The target is the bacterial transcriptional repressor NrdR.

Target sequence: MRCPFCGHEDSQVKDSRPTEDGAAIRRRRQCEGCAARFTTFERIQLRDLTVIKSEGGGTKREAFDRDKLLRSVSIAARKRPIDAVMLEKLVSGIQRRLETTGETEVSSKRIGEMVMDGLKGLDSVAYIRFASVYRDFSEAKDFEDFAGSVEEVGRG

Starting binder sequence: QESEEERERRRRLLKKMLRFFAISMKIFFESGADEEDIKEFIEHFMLYVEKFGDSEEIKELAEMLEKMKKMDKEELKEELKVIKAMIDEL

Computed backbone of the complex, before any changes:
């Protein structure tokens, strides 16, 4: 593993523990070249996934970024009584579902819908926060659909 | 006729926006969200209100939301009653 500080390729693993959701192994490393310490995560990746965004009359492609998705969900869940392990499990479950479809490309809209479905069952505030940032309400119909979903949560 | 049709469309949109806002505020209150979380939601909602144009009704809603950002929880609950009455009139 190349050291992010000095570029030396050898490091010693000082500690290995599964993450709280069990989906990865967290390894604490020390560079043999400069003695710097850093952490690595070892995750199963069944395939490479490409995210497709349709915006502004064009199509954009970017690699699926698990950490980006987890950050977005974590921001929506801040100050809410949601265990960090639950968020890790949600993101890992979404990634696994996408990886097992046999498709290499997935729309950002589908990913957002999967997150919203998961959050709807966990916390209404986190759901509304995520949906309000993630959805593009460029038309009245999009807004009406979102309002209907919020009404369903409000009944509970 | 075009002007009347556009006005009806904007009125319908305004009603949907206010209804969404009222339901979301109810959920926030019932879920124990603190004032900072509620004010942040109001801030995001204002961005959506501004996307739908600059009609007098939209400007009035934006001004009301701006005042609501400065209210405490109890004041917000009273203001929500005003919003519910506005929805009923639309």
């Amino acid at each position: 593993m190349r050291c992010p500080f000095c570029g030396h390729e050898d490091s010693q693993v000082k500690d290995s523990r599964p993450t709280e959701d069990g989906a990865a192994i967290r390894r604490r490393r020390q560079c043999e070249g400069c003695a710097a310490r850093f952490t690595t995560f070892e995750r199963i990746q069944l395939r490479d996934l490409t995210v497709i965004k349709s915006e502004g009359g064009g199509t954009k492609r970017e690699a699926f970024d698990r950490d980006k998705l987890l950050r977005s969900v974590s921001i929506a869940a801040r100050k809410r009584p949601i265990d960090a392990v639950m968020l890790e499990k949600l993101v890992s479950g979404i990634q696994r579902r996408l990886e097992t479809t046999g498709e290499t490309e997935v729309s950002s809209k589908r990913i957002g819908e999967m997150v919203m479905d998961g959050l709807k069952g966990l916390d209404s505030v986190a759901y509304i926060r995520f949906a309000s940032v993630y959805r593009d309400f460029s038309e009245a119909k999009d807004f009406e659909d979102f309002a209907g979903s919020v009404e369903e949560v409000g009944r509970g | 006729q075009e002007s009347e049709e556009e006005r009806e469309r904007r009125r319908r949109l305004l009603k949907k926006m206010l209804r969404f806002f009222a339901i979301s505020m109810k959920i926030f209150f019932e879920s124990g969200a603190d004032e900072e979380d509620i004010k942040e939601f109001i801030e995001h909602f204002m961005l959506y209100v501004e996307k739908f144009g600059d009609s007098e009704e939209i400007k009035e809603l934006a001004e009301m939301l701006e005042k609501m950002k400065k209210m405490d929880k109890e004041e917000l609950k009273e203001e929500l009653k005003v919003i519910k009455a506005m929805i009923d009139e639309l």

All structures and binding effects described here are computed predictions, not experimental measurements.

S24, in the binder's first helix, rests against target I128. How does the swap S24V compare with the starting design, the first reference?

Result: The mutant ranks higher and becomes the reference. Valine keeps the I128 contact and probably suits that nonpolar neighbor better than a hydroxyl does. The gain comes even though binder I27 leaves target S124 and binder D37 loses its salt bridge to target K79.

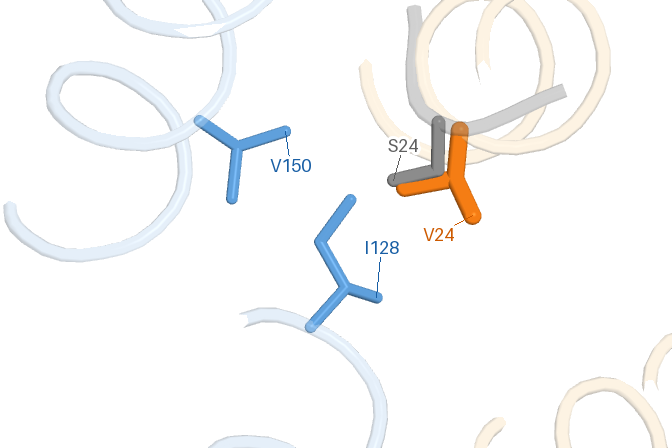
S24V beside target I128 and V150, with the old side chain gray, the new one orange and target residues blue. Dashes in these pictures mark polar contacts in a single prediction; some don't hold up in repeat predictions, and the text doesn't count them.

In the binder's second helix, K51 forms a salt bridge with target D136. What does K51R do?

Result: The calculation has no clear preference, so K51 stays. Arginine makes the same bridge, suggesting that either positive side chain serves.

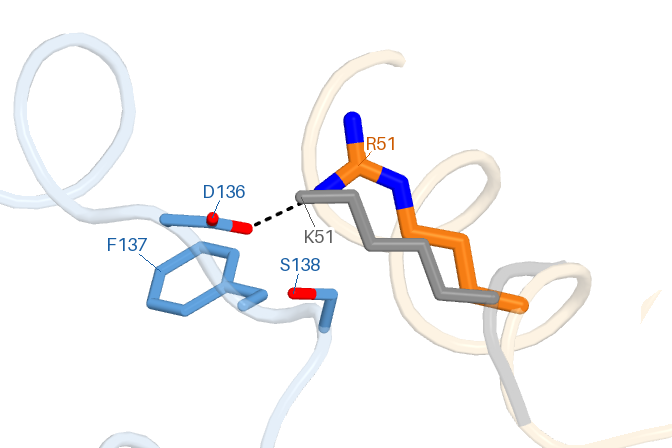
K51R with target D136, F137 and S138.

Binder V24 lies against target I128. What follows from V24Y?

Result: Predicted affinity decreases sharply, and V24 is kept. No reliable bound arrangement emerges. Since both serine and valine fit here, the tyrosine ring is probably too large.

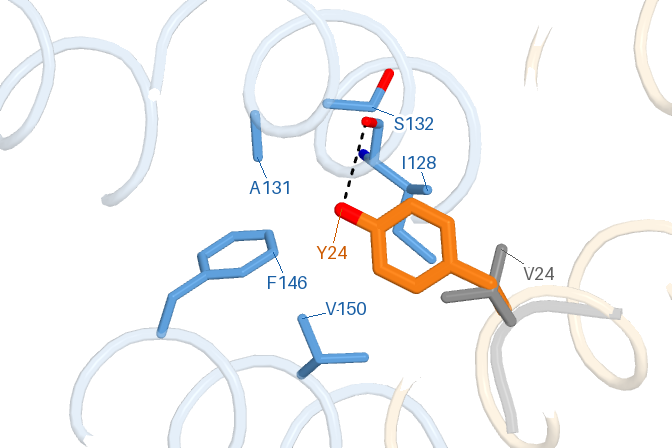
V24Y among target I128, A131, S132, F146 and V150.

One helical turn along, binder I27 touches target I128 and G154. How does I27W fare?

Result: It scores far below the reference and is dropped. The mutant cannot be placed on the target with confidence, so its contacts are unknown. A bulky indole may keep the first helix from settling against the target.

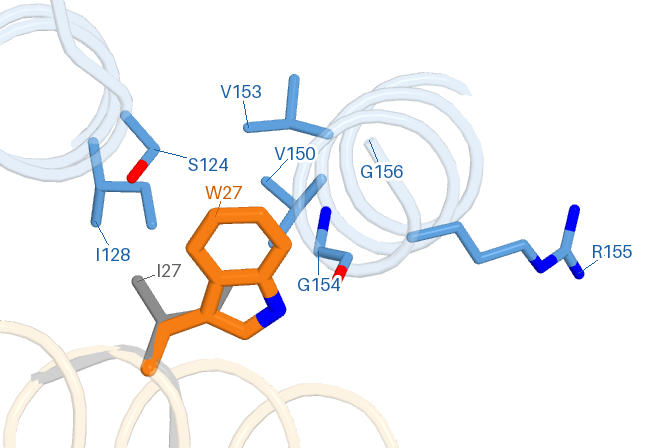
I27W laid onto the earlier design's pose, near target S124, I128, V150 and V153 through G156.

F28, in the binder's first helix, contacts target V125 and I128, while D37, in the second, pairs with target R129. What happens with F28M and D37S together?

Result: The ranking is essentially unchanged, and neither swap is kept. M28 retains only I128, but binder A33 picks up V125, and S37 hydrogen-bonds to R129. These substitute contacts may make up for the lost ones, though the two swaps could also offset each other.

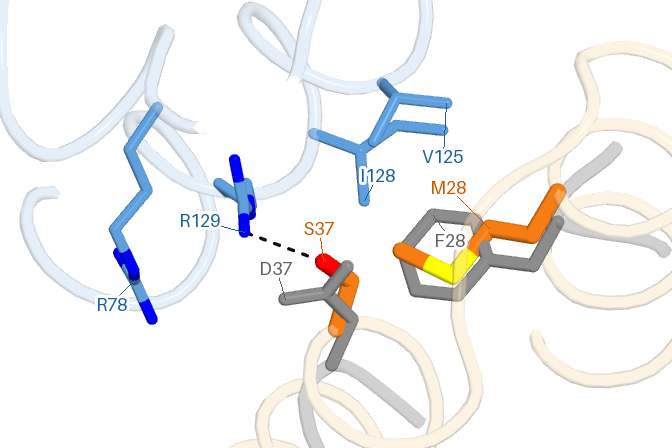
F28M and D37S with target R78, V125, I128 and R129.

Y48, in the binder's second helix, leans on target F137 and F143. What is the effect of Y48K?

Result: The predicted effect is positive, making this the new reference. Lysine still touches F137 and hydrogen-bonds to the backbone of target R135. Its flexible chain may suit a loop that offers both a ring and backbone oxygens.

Other contacts shift too. Binder L13, K16 and I27 gain target F143, A140 and V150, respectively, while binder F20, K51 and F52 lose target V150, D136 and A140. The benefit may therefore extend beyond the lysine itself.

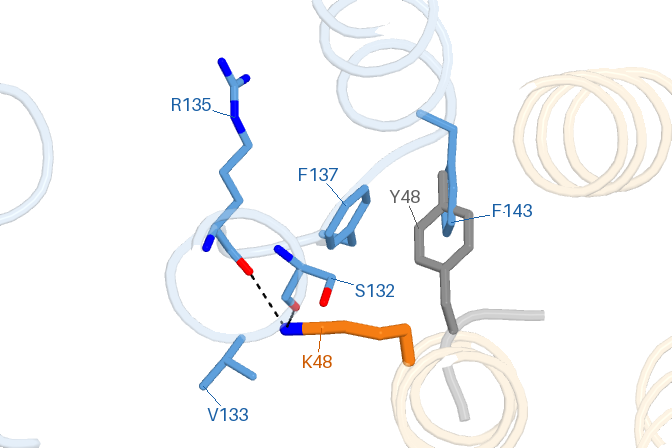
Y48K near target S132, V133, R135, F137 and F143.

Binder D37 now makes salt bridges with target R78 and R129. At the other end of the second helix, F52 contacts target F137, S138, E139 and F143. How does a mutant with D37N and F52L rank?

Result: It ranks much lower, with no trustworthy model of the complex, and both swaps are discarded. Loosening both ends of the helix at once might be responsible. Neither swap can be blamed alone, and the earlier mutant with S37 tolerated losing the charge.

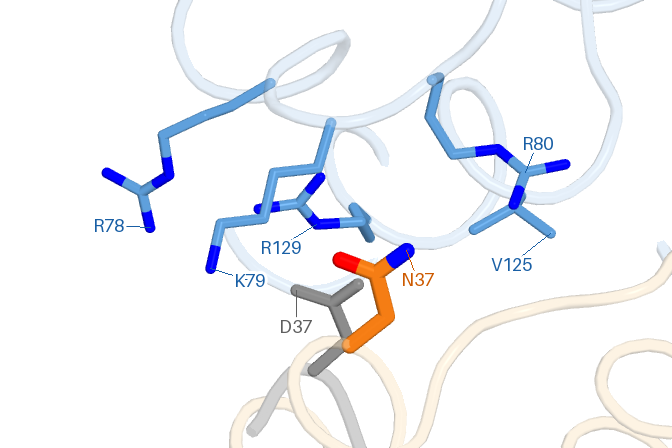
D37N with target R78, K79, R80, V125 and R129.

K16, in the binder's first helix, touches target A140 and forms a salt bridge with target E144. H44, in the second, meets target V133. What do K16A and H44L do together?

Result: Predicted affinity increases, and both enter the reference. A16 stays against A140 and E144 without the bridge, and L44 sits on target S132. Binder D37, F41 and K48 lose their respective contacts with target R78, S132 and the R135 backbone. Alanine and leucine both favor helices and are easy to bury, which may outweigh those losses, but their separate contributions are unknown.

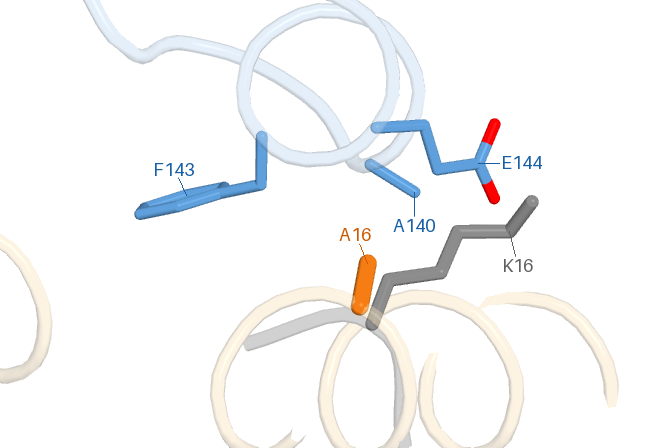
K16A facing target A140, F143 and E144.

M17, in the binder's first helix, packs against target F143. How does M17F compare?

Result: The calculation disfavors it, so methionine remains. The new ring still reaches F143, but binder L13 no longer does. A flexible methionine may share this surface more easily than a rigid ring.

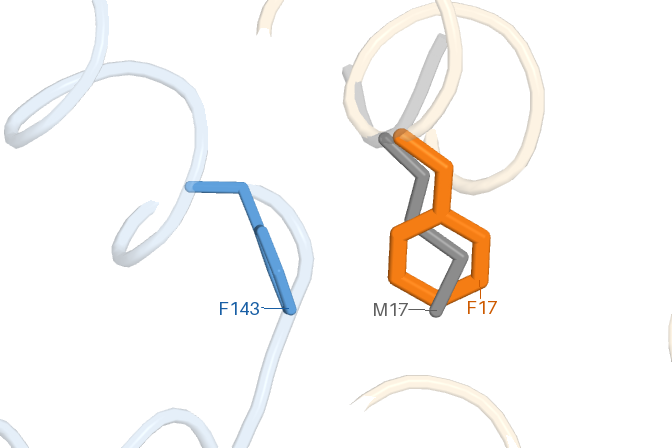
M17F next to target F143.

Along the binder's first helix, I23 touches target V150 and E151, and I27 touches target I128, V150 and G154. What comes of I23A with I27V?

Result: The pair scores above the reference and is carried forward. A23 keeps V150, while V27 contacts target S124 and I128. Binder R19 now lies against target A147 and E151, and binder V24 reaches V150. The smaller side chains plausibly let the helix sit closer, although neither swap is tested alone.

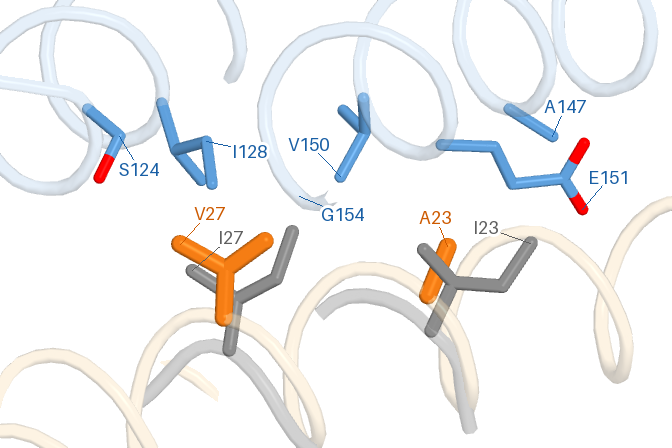
I23A and I27V with target S124, I128, A147, V150, E151 and G154.

Binder V27 rests on target S124 and I128. Near the end of the same helix, S31 hydrogen-bonds to target S124 and makes a backbone hydrogen bond with target R80. How do V27S and S31W fare together?

Result: The predicted effect is strongly negative, and the reference stands. S27 only grazes target I128 and V150, and W31 hardly meets target V125. Both hydrogen bonds disappear, and binder R19, F20 and F28 lose target E151, A147 and V125, respectively. Lost nonpolar packing at 27, bulk at 31, or both could be unseating the helix.

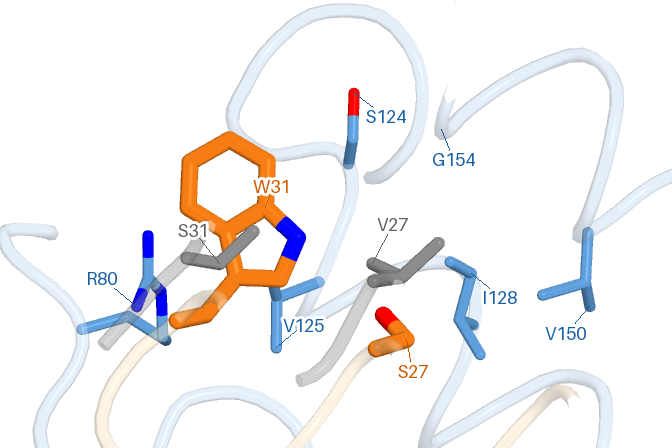
V27S and S31W with target R80, S124, V125, I128, V150 and G154.

Binder F28 covers target V125 and I128. What does F28W change?

Result: The mutant ranks lower, and F28 is retained. Tryptophan keeps V125 but trades I128 for target R129, and binder S31 loses its backbone hydrogen bond to target R80. The larger ring seems to fit less well than phenylalanine or methionine, both of which reach I128.

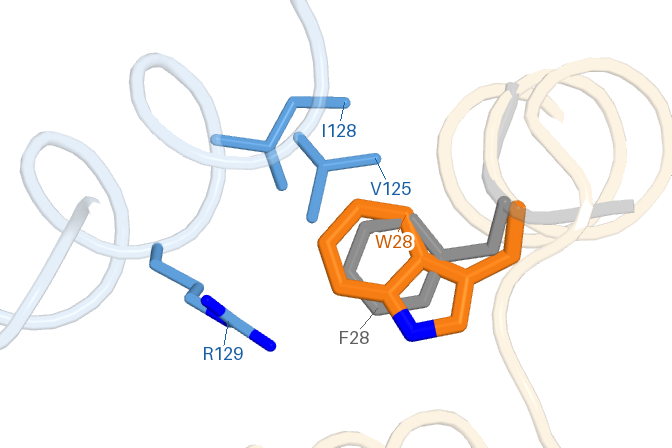
F28W beside target V125, I128 and R129.

In the binder's first helix, R9 has no lasting contact with the target, while F20 touches target F137, F143, F146, A147 and V150. What is the outcome of R9K with F20A?

Result: The mutant is favored by the calculation and takes over as the reference. K9 also stays clear of the target, and A20 touches only A147. Binder V24 gains target F146, while binder R19 loses its packing against target E151. Relief of crowding at position 20 is a plausible reason, but the contacts alone do not explain the gain, and F20A is not separated from R9K.

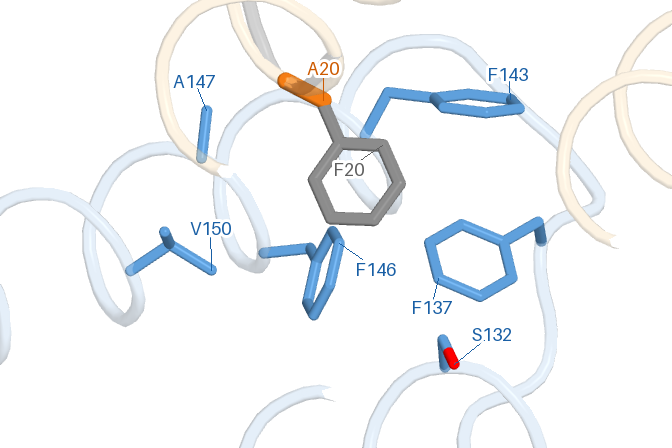
F20A among target S132, F137, F143, F146, A147 and V150.

Binder F52 lies across target F137, S138, E139 and F143. How does F52Q score?

Result: It scores about level with the reference, so F52 stays. Glutamine keeps F143 and hydrogen-bonds to the F137 backbone, while binder K48 loses a hydrogen bond to the backbone of target S132. A polar contact can apparently stand in for some ring packing here. Leucine, present in the earlier mutant with D37N, could not form that side-chain bond.

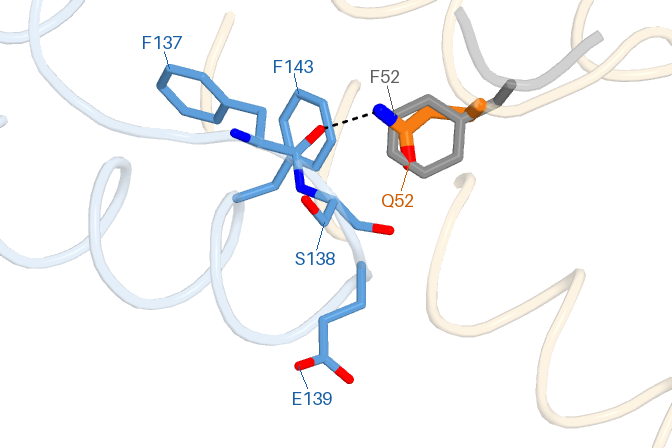
F52Q with target F137, S138, E139 and F143.

E30, in the binder's first helix, just brushes target G154, and L76, in the fourth, makes no consistent target contact. What do E30K and L76M do?

Result: Predicted affinity hardly moves, and neither swap is adopted. K30 hydrogen-bonds to the G154 backbone, and M76 remains outside the interface. A bond so near the target chain's end may be too exposed to add much.

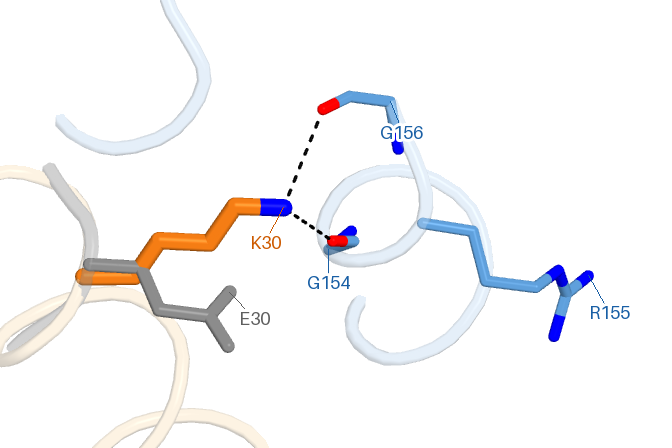
E30K near target G154, R155 and G156.

The best design overall carries R9K, K16A, F20A, I23A, S24V, I27V, H44L and Y48K. It ranks far above the starting design, and its interface is predicted with confidence.

Final binder sequence: QESEEEREKRRRLLKAMLRAFAAVMKVFFESGADEEDIKEFIELFMLKVEKFGDSEEIKELAEMLEKMKKMDKEELKEELKVIKAMIDEL

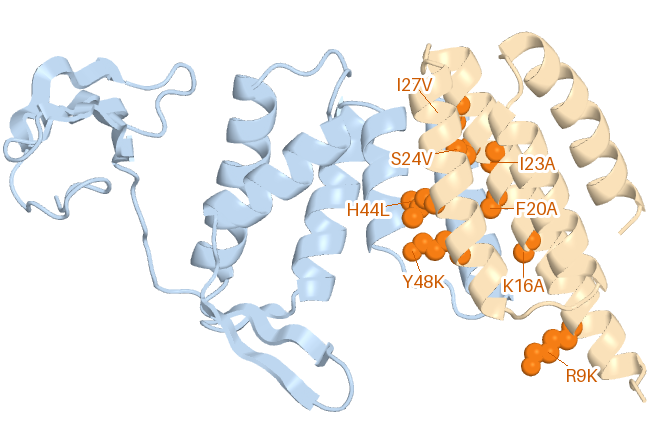
The final complex, with the target pale blue, the binder pale orange and side chains that differ from the start as orange spheres.

Against NrdR, the predictions favor a first helix with compact nonpolar side chains facing the target. Binder alanines at 16, 20 and 23 follow the target helix from A140 to V150, though each arrived with a second swap. Valines at 24 and 27 meet target I128, with V24 also reaching F146 and V150. Larger nonpolar groups belong on either side: binder L13, M17 and F45 around target F143, and binder F28 and F41 against target I128.

Along the second helix, the favored design places leucine at 44 against target S132. Lysine is preferred to tyrosine at 48, where it finally bonds to the S132 backbone and lies on target F137 and F143. Position 52 accepts phenylalanine or glutamine.

Polar contacts frame this core. Binder S31 bonds to target R80 and S124, binder D34, D37 and E40 face target R78, K79 and R129, and binder R12 and R19 pair with target E144 and E151. Most are not tested individually, and some salt bridges can be lost while the ranking improves.

Above all, the predictions argue against added bulk on the first helix: phenylalanine at 17, tyrosine at 24, and tryptophan at 27 or 28. They also strongly disfavor V27S with S31W, and D37N with F52L. Close fit appears to matter more on this surface than side-chain size or extra contacts.